# Tuning a minibinder against a RiboL-PSP-HEPN domain protein

The target is a RiboL-PSP-HEPN domain-containing protein from Pasteurellaceae.

Target sequence: MKIRNELECIDYIDRDISWRKKEITSLIFLIEKSREHEKIILMKSALVLFYSHWEGHIKNCSIAYLNFLNHQGIKHCQLKENFHHLSLGENFRSGFSISKIQYQIKLYEHLSTIHDKKFKVKEENIIDTNSNLKYDILDTILLQLGFNSTLFSQKERFINEILLNNRNAIAHGELRDNKSIEDAYNEVKEHLLPLIEAFNTLVSNAVASSSYLIKPME

Starting binder: MTEKEREEIKFSFREFLKRLKEAMGEDFSDESAKLMEEAARIVLNDLPEEDLQELYEDFKEIYKNS

The two are predicted to dock like this:
Amino acid sequence: MKIRNELECIDYIDRDISWRKKEITSLIFLIEKSREHEKIILMKSALVLFYSHWEGHIKNCSIAYLNFLNHQGIKHCQLKENFHHLSLGENFRSGFSISKIQYQIKLYEHLSTIHDKKFKVKEENIIDTNSNLKYDILDTILLQLGFNSTLFSQKERFINEILLNNRNAIAHGELRDNKSIEDAYNEVKEHLLPLIEAFNTLVSNAVASSSYLIKPME
Amino acid sequence: MTEKEREEIKFSFREFLKRLKEAMGEDFSDESAKLMEEAARIVLNDLPEEDLQELYEDFKEIYKNS
Repeated sequence: MKIRNELECIDYIDRDISWRKKEITSLIFLIEKSREHEKIILMKSALVLFYSHWEGHIKNCSIAYLNFLNHQGIKHCQLKENFHHLSLGENFRSGFSISKIQYQIKLYEHLSTIHDKKFKVKEENIIDTNSNLKYDILDTILLQLGFNSTLFSQKERFINEILLNNRNAIAHGELRDNKSIEDAYNEVKEHLLPLIEAFNTLVSNAVASSSYLIKPME
Repeated sequence: MTEKEREEIKFSFREFLKRLKEAMGEDFSDESAKLMEEAARIVLNDLPEEDLQELYEDFKEIYKNS
């Protein structure tokens, strides 16, 4: 992945959401047209696919945003504090203990020198959906990227109980009655796309407005 | 699960994948195919392994021939 500028970042995440939206709407249409005895198993398949599009787009947008930042040549002193947190975590990925002199020296050196260093992180080490993107993991990603969590915190139950837990139950072969599957499917059909679009918009707006920079001056 | 039920499930999934690929058109990618195969593996985990392997070979033919 090589996202060198704003246009490439916006184009990448727009392409990613476009085919996902087309597949989601196509699945809904095909299930509506399906034979009545087929609907429940197809709704189970859709719930699994709906979750995959949710996790996939969150991951891809987040990685694209960090990849974009990696190519800007921006020093940490120009970036908001959340990006300093990412570089700190990466420097100490192998371990840390505040009581050990070796880590005290390493921490002091890091803090003393980081401001003049260009931002560069391994996106895949930072962004971790754990193949189990519950709200707590989403909230961690929002903090890592410097985004406000208010919209998504209002949807914590939907993310955990409707979207994630139904995918997990289906994957584990747990029996669920047909009404429970239909109710989950109808709720995801109503709420999924606005939520995916909201995250896409957070990234595109951040790139377009340069919100990753500390406010200037002076 | 009876043999008739297993065959009905396999038929339903083959037809659904064909229709999805047709609806996606040029936007049907290797990622679309991978996600559908993963969803089928998850949803149909109660099928015998022989039935699952037959279905996966059918999916490969659908991807290749359309």

Every structure and outcome here is a model's prediction, untested by experiment.

## 1. F11W and L44V

Binder Phe11, in helix 1, grazes target Arg35, while Leu44, in the loop after helix 2, rests against target Ile41. The candidate is predicted to bind more weakly than the starting design, which remains the incumbent. Trp11 leans on Arg35, but the shorter Val44 hardly reaches Ile41. Lost hydrophobic contact could be the cost, though either mutation may be responsible.

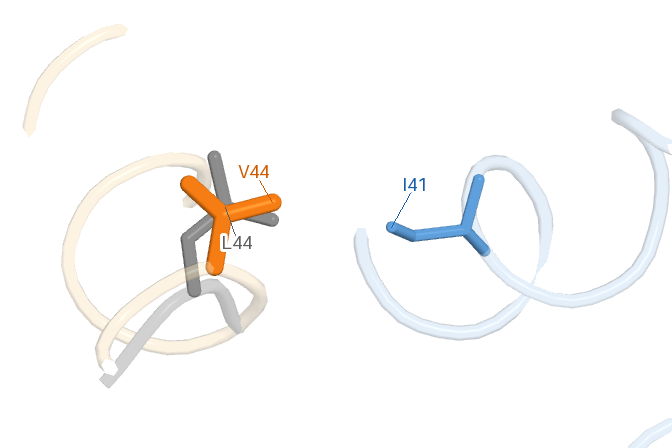
L44V beside target Ile41, with the old side chain gray, the new one orange and target residues blue. Dashes in these pictures mark polar contacts in a single prediction; the discussion ignores those that don't recur across predictions.

## 2. L35F and M36I

In binder helix 2, Leu35 sits against target Ser52 and Met36 brushes target Leu49. Predicted binding is much weaker. Phe35 spreads across target Trp19, Leu49, Ser52 and His53, and Ile36 stays marginal. Binder Ala39 gains target Ser45, but binder Phe16 loses target Ile31. The ring may be shifting the binder, trading one contact for another.

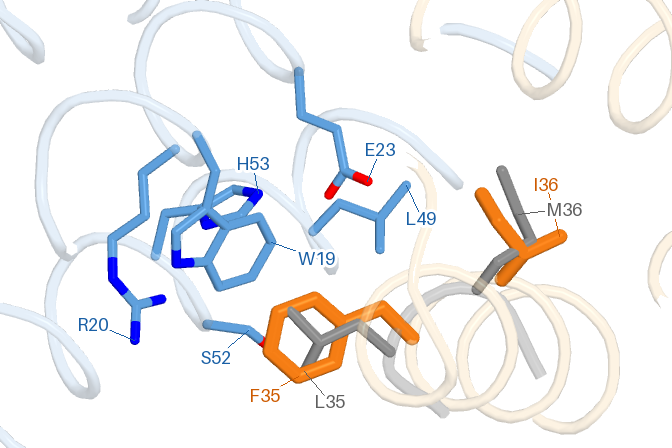
L35F and M36I with target Trp19, Leu49, Ser52 and His53.

## 3. M24L and N45E

Met24, in binder helix 1, lies against target Lys22 and Glu23 and forms a backbone hydrogen bond with Lys22. Loop residue Asn45 skims target Ile170, Ala171 and Gly173. This pair ranks far lower, and the model cannot place the binder reliably. Branched leucine may fit poorly where flexible methionine lay, or glutamate may be unwelcome near the target's backbone carbonyls.

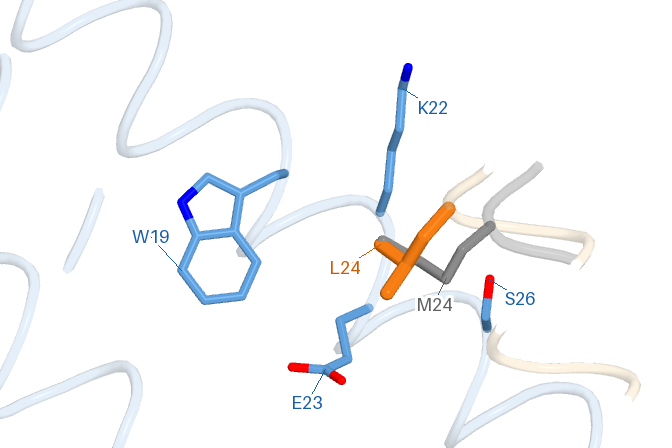
M24L with target Trp19, Lys22, Glu23 and Ser26.

## 4. I9L and M24N

Binder Ile9, in helix 1, has no consistent target contact; Met24 is the residue against target Lys22 and Glu23. By the model, the candidate is far less likely to bind, and its placement is again uncertain. Two different replacements for Met24 now accompany this result, suggesting that its long, nonpolar side chain matters.

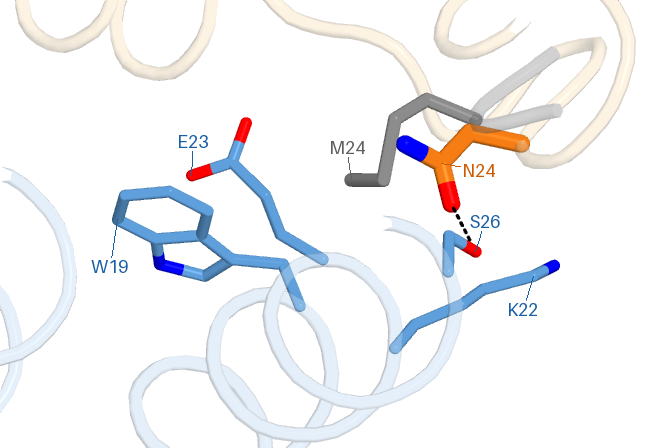
M24N with target Trp19, Lys22, Glu23 and Ser26.

## 5. S12V and L17M

In binder helix 1, Ser12 touches and hydrogen-bonds to target Glu38, while Leu17 makes no lasting target contact. The candidate is predicted to bind much more tightly and becomes the incumbent, carrying both mutations forward.

Val12 gives up the hydrogen bond but contacts both Glu38 and target Leu42. Met17 stays off the interface, and binder Asn45 gains a hydrogen bond to the backbone of target Ile170. Covering leucine with a nonpolar group plausibly outweighs an exposed hydrogen bond that water can replace, although Met17 could contribute through the binder's fold.

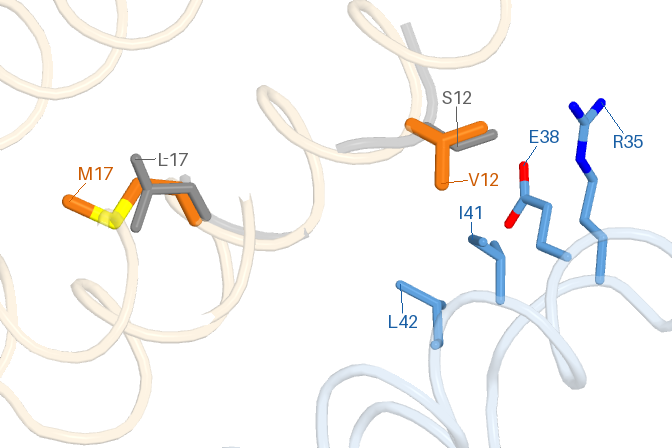
S12V and L17M with target Glu38, Ile41 and Leu42.

## 6. A23S and L35I

Binder Ala23, in helix 1, only brushes target Lys22 and Ser26. In the incumbent, Leu35 contacts target Trp19 and Ser52. The pair is predicted to be very harmful. Ser23 hydrogen-bonds to Ser26, and Ile35 meets target Leu49, Ser52 and His53, leaving Trp19, which binder Met24 now touches. The contacts offer no clear explanation, but both new residues favor helices less than those they replace.

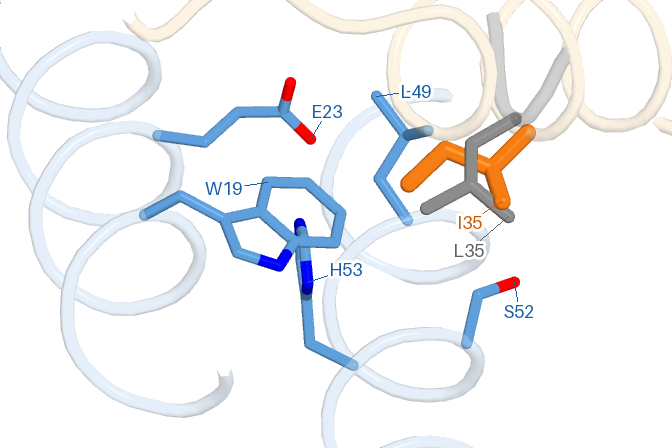
L35I with target Trp19, Leu49, Ser52 and His53.

## 7. S32D and L44M

Ser32, in binder helix 2, hydrogen-bonds to target Glu23 in the incumbent, and Leu44 rests on target Ile41. Predicted binding is far weaker, with no dependable arrangement of the complex. Aspartate would replace a hydrogen-bond donor with a negative charge beside Glu23, so repulsion is a reasonable suspect. Met44 may share the blame.

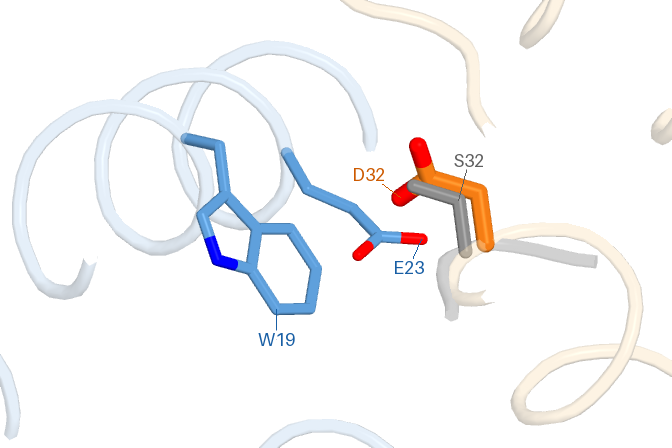
S32D with target Trp19 and Glu23.

## 8. L35I and A39H

Binder Leu35 touches target Trp19 and Ser52, and Ala39, one helical turn along, nestles against target Val48 and Leu49. The candidate ranks much lower. Ile35 contacts Trp19 and Leu49, while His39 keeps alanine's partners and adds a hydrogen bond to target Ser45.

Elsewhere, binder Glu31 forms a salt bridge with target Arg20 but nears the like-charged Asp16. Binder Phe16 loses target Ile31, and binder Leu20 trades target Leu27 for Ser26. Extra bulk at position 39 may be levering helix 1 away from its hydrophobic patch.

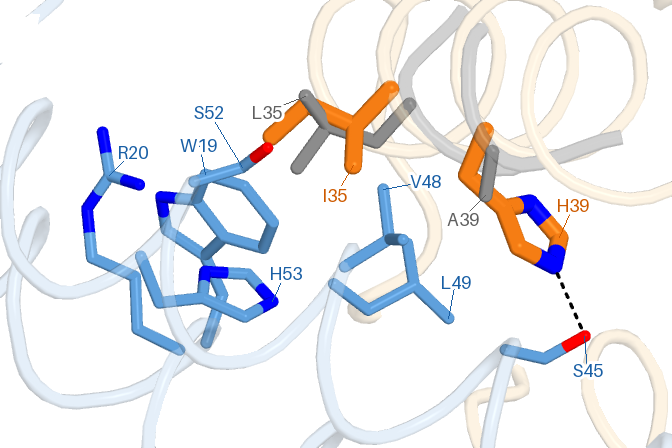
L35I and A39H with target Trp19, Ser45, Val48, Leu49 and Ser52.

## 9. F16L and R19M

In binder helix 1, Phe16 covers target Leu27, Leu30, Ile31 and Leu42, and Arg19 lies along Leu30. The model predicts much weaker binding. Met19 still touches Leu30, but Leu16 retains only Leu42. Binder Leu20 also loses Leu27, and binder Ala39 loses target Val48. Leucine is probably too small to span the greasy surface that the aromatic ring covers.

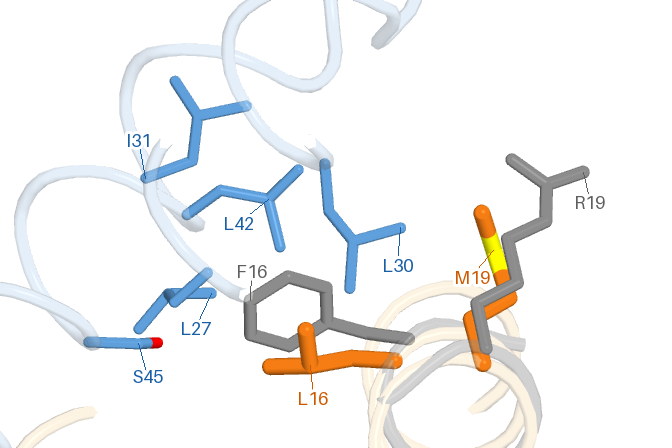
F16L and R19M with target Leu27, Leu30, Ile31 and Leu42.

## 10. V12A and M24L

Binder Val12 contacts target Glu38 and Leu42, while Met24 touches target Glu23 and keeps its backbone hydrogen bond to Lys22. This candidate is much less likely to bind, by the model, which finds no convincing placement. Alanine would cover less of Leu42. Still, every replacement of Met24 so far has ended this way, whatever its partner mutation.

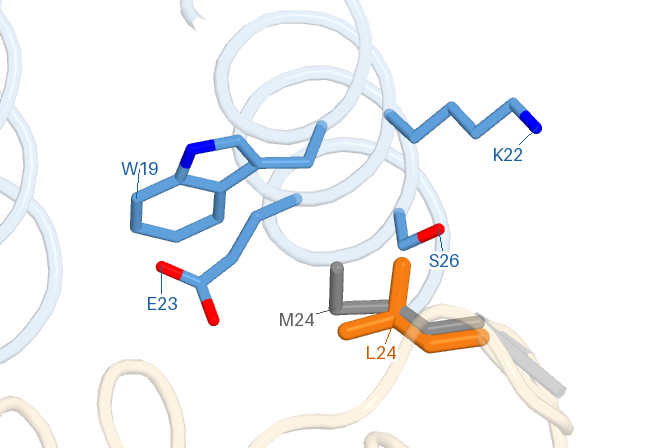
M24L with target Trp19, Lys22, Glu23 and Ser26.

## 11. L20Y and A23Y

Binder Leu20, in helix 1, sits against target Glu23, Leu27 and Leu30; Ala23 grazes target Lys22 and Ser26. Together the tyrosines are predicted to be strongly harmful. Tyr20 keeps leucine's partners and hydrogen-bonds to Glu23, and Tyr23 reaches target Ser26, Phe29 and Leu30.

Binder Met36 gains target Leu49, but binder Arg19 loses Leu30, Leu35 loses target Ser52, and Met24 loses its hydrogen bond. The large rings seem to make contacts at their neighbors' expense.

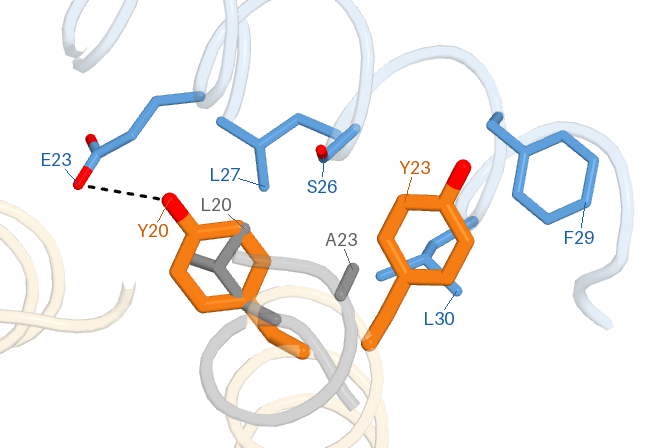
L20Y and A23Y with target Glu23, Ser26, Leu27, Phe29 and Leu30.

## 12. I9L and M36F

Binder Ile9 has no regular target partner, and Met36 just brushes target Leu49. Predicted binding is stronger, so both mutations enter the new incumbent.

Leu9 only grazes target Ile41, and Phe36 stays marginal at Leu49. Binder Met24 gains target Trp19, and binder Glu8 forms a salt bridge with target Arg35, though close to the like-charged Glu38. Binder Leu44 loses Ile41, so that contact appears dispensable. Better packing within the binder could explain the gain, but the contacts don't settle it. Leu9's presence here also points toward M24N as candidate 4's problem.

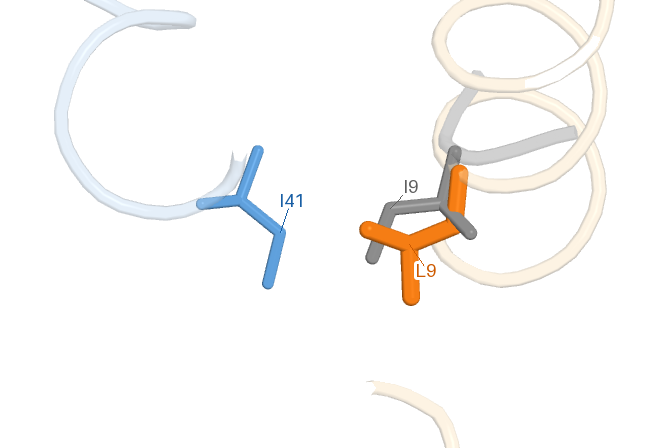
I9L beside target Ile41.

## 13. K10E and A23V

Binder Lys10, in helix 1, makes no sustained target contact, and Ala23 lies at the edge of target Lys22 and Ser26. The candidate ranks far below the incumbent and cannot be positioned with confidence. Valine's branching may strain the helix or crowd the target, while the charge reversal could unsettle the binder itself. All three substitutions for Ala23 occur in much lower-ranked candidates, though never alone.

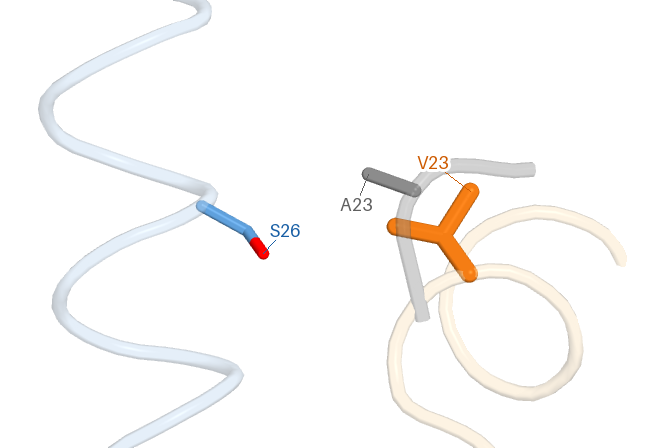
A23V beside target Ser26, with the variant overlaid on the earlier design's pose.

## 14. L9F and A39D

Binder Leu9 skims target Ile41, and Ala39 fits against target Val48 and Leu49. The candidate is predicted to bind far more weakly. Phe9 has no stable target contact, while Asp39 keeps alanine's partners and hydrogen-bonds to target Ser45. Binder Glu8 moves away from target Arg35 and Glu38, Met24 loses target Trp19, and Glu31 approaches target Asp16, another acid. As with histidine, a hydrogen bond probably cannot repay putting a larger, polar group against this hydrophobic surface.

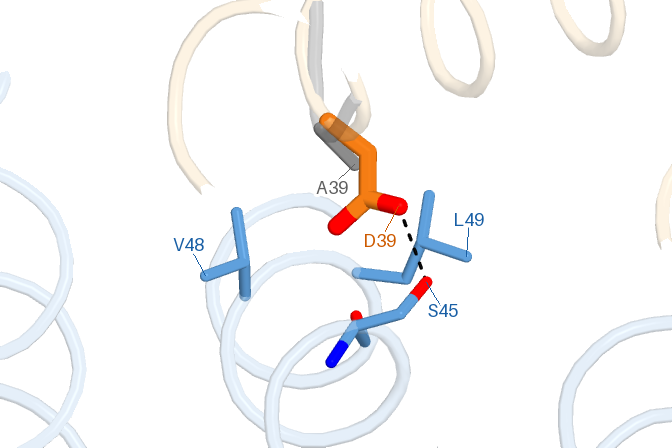
A39D with target Ser45, Val48 and Leu49.

## 15. E15Q and N65K

Neither binder Glu15, in helix 1, nor Asn65, in helix 3, has a persistent target contact. The mutations are predicted to be harmless: the candidate ranks about level, and the incumbent stays. Both new side chains remain off the interface, which likely explains why their altered charges matter little.

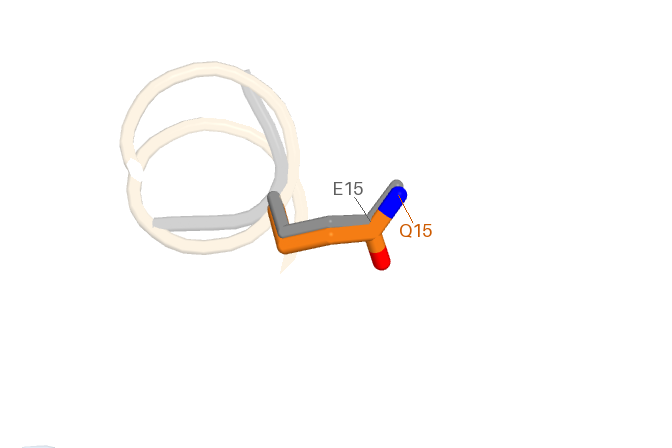
E15Q, with no target residue close enough to draw.

## What this target wants from a binder

The best design is candidate 12, carrying I9L, S12V, L17M and M36F. It ranks far above the start and has a confidently predicted interface.

Final binder: MTEKEREELKFVFREFMKRLKEAMGEDFSDESAKLFEEAARIVLNDLPEEDLQELYEDFKEIYKNS

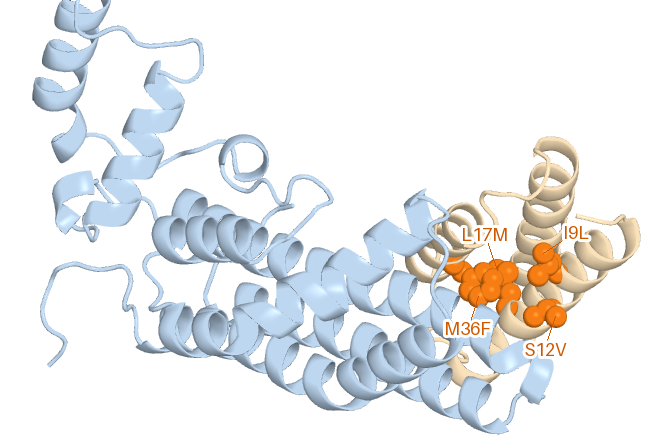
The final complex, with the target pale blue, the binder pale orange and side chains that differ from the start as orange spheres.

The predictions favor a mostly hydrophobic face across two binder helices, with the caveat that every mutation was tried in a pair. Helix 1 does best with valine at 12 against target Leu42, an aromatic at 16 and leucine at 20 over target Leu27 and Leu30, alanine at 23, and flexible methionine at 24 beside target Trp19, Lys22 and Glu23. Helix 2 favors leucine at 35 and a small nonpolar residue at 39 against target Val48 and Leu49.

Binder Phe13, Ile42 and Val43, never varied, extend that face across target Ile41, Ser45, Val48 and Ile170. Around the rim, binder Glu8 and Asp27 pair with target Arg35 and Lys22, and Asn45 hydrogen-bonds to the backbone of target Ile170 and Ala171.

The predictions argue against replacing Met24, shrinking Phe16, enlarging Ala23 or Ala39, swapping Leu35 for isoleucine or phenylalanine, and placing an acid beside target Glu23. They favor a snug nonpolar fit over extra hydrogen bonds or bulk that displaces existing contacts.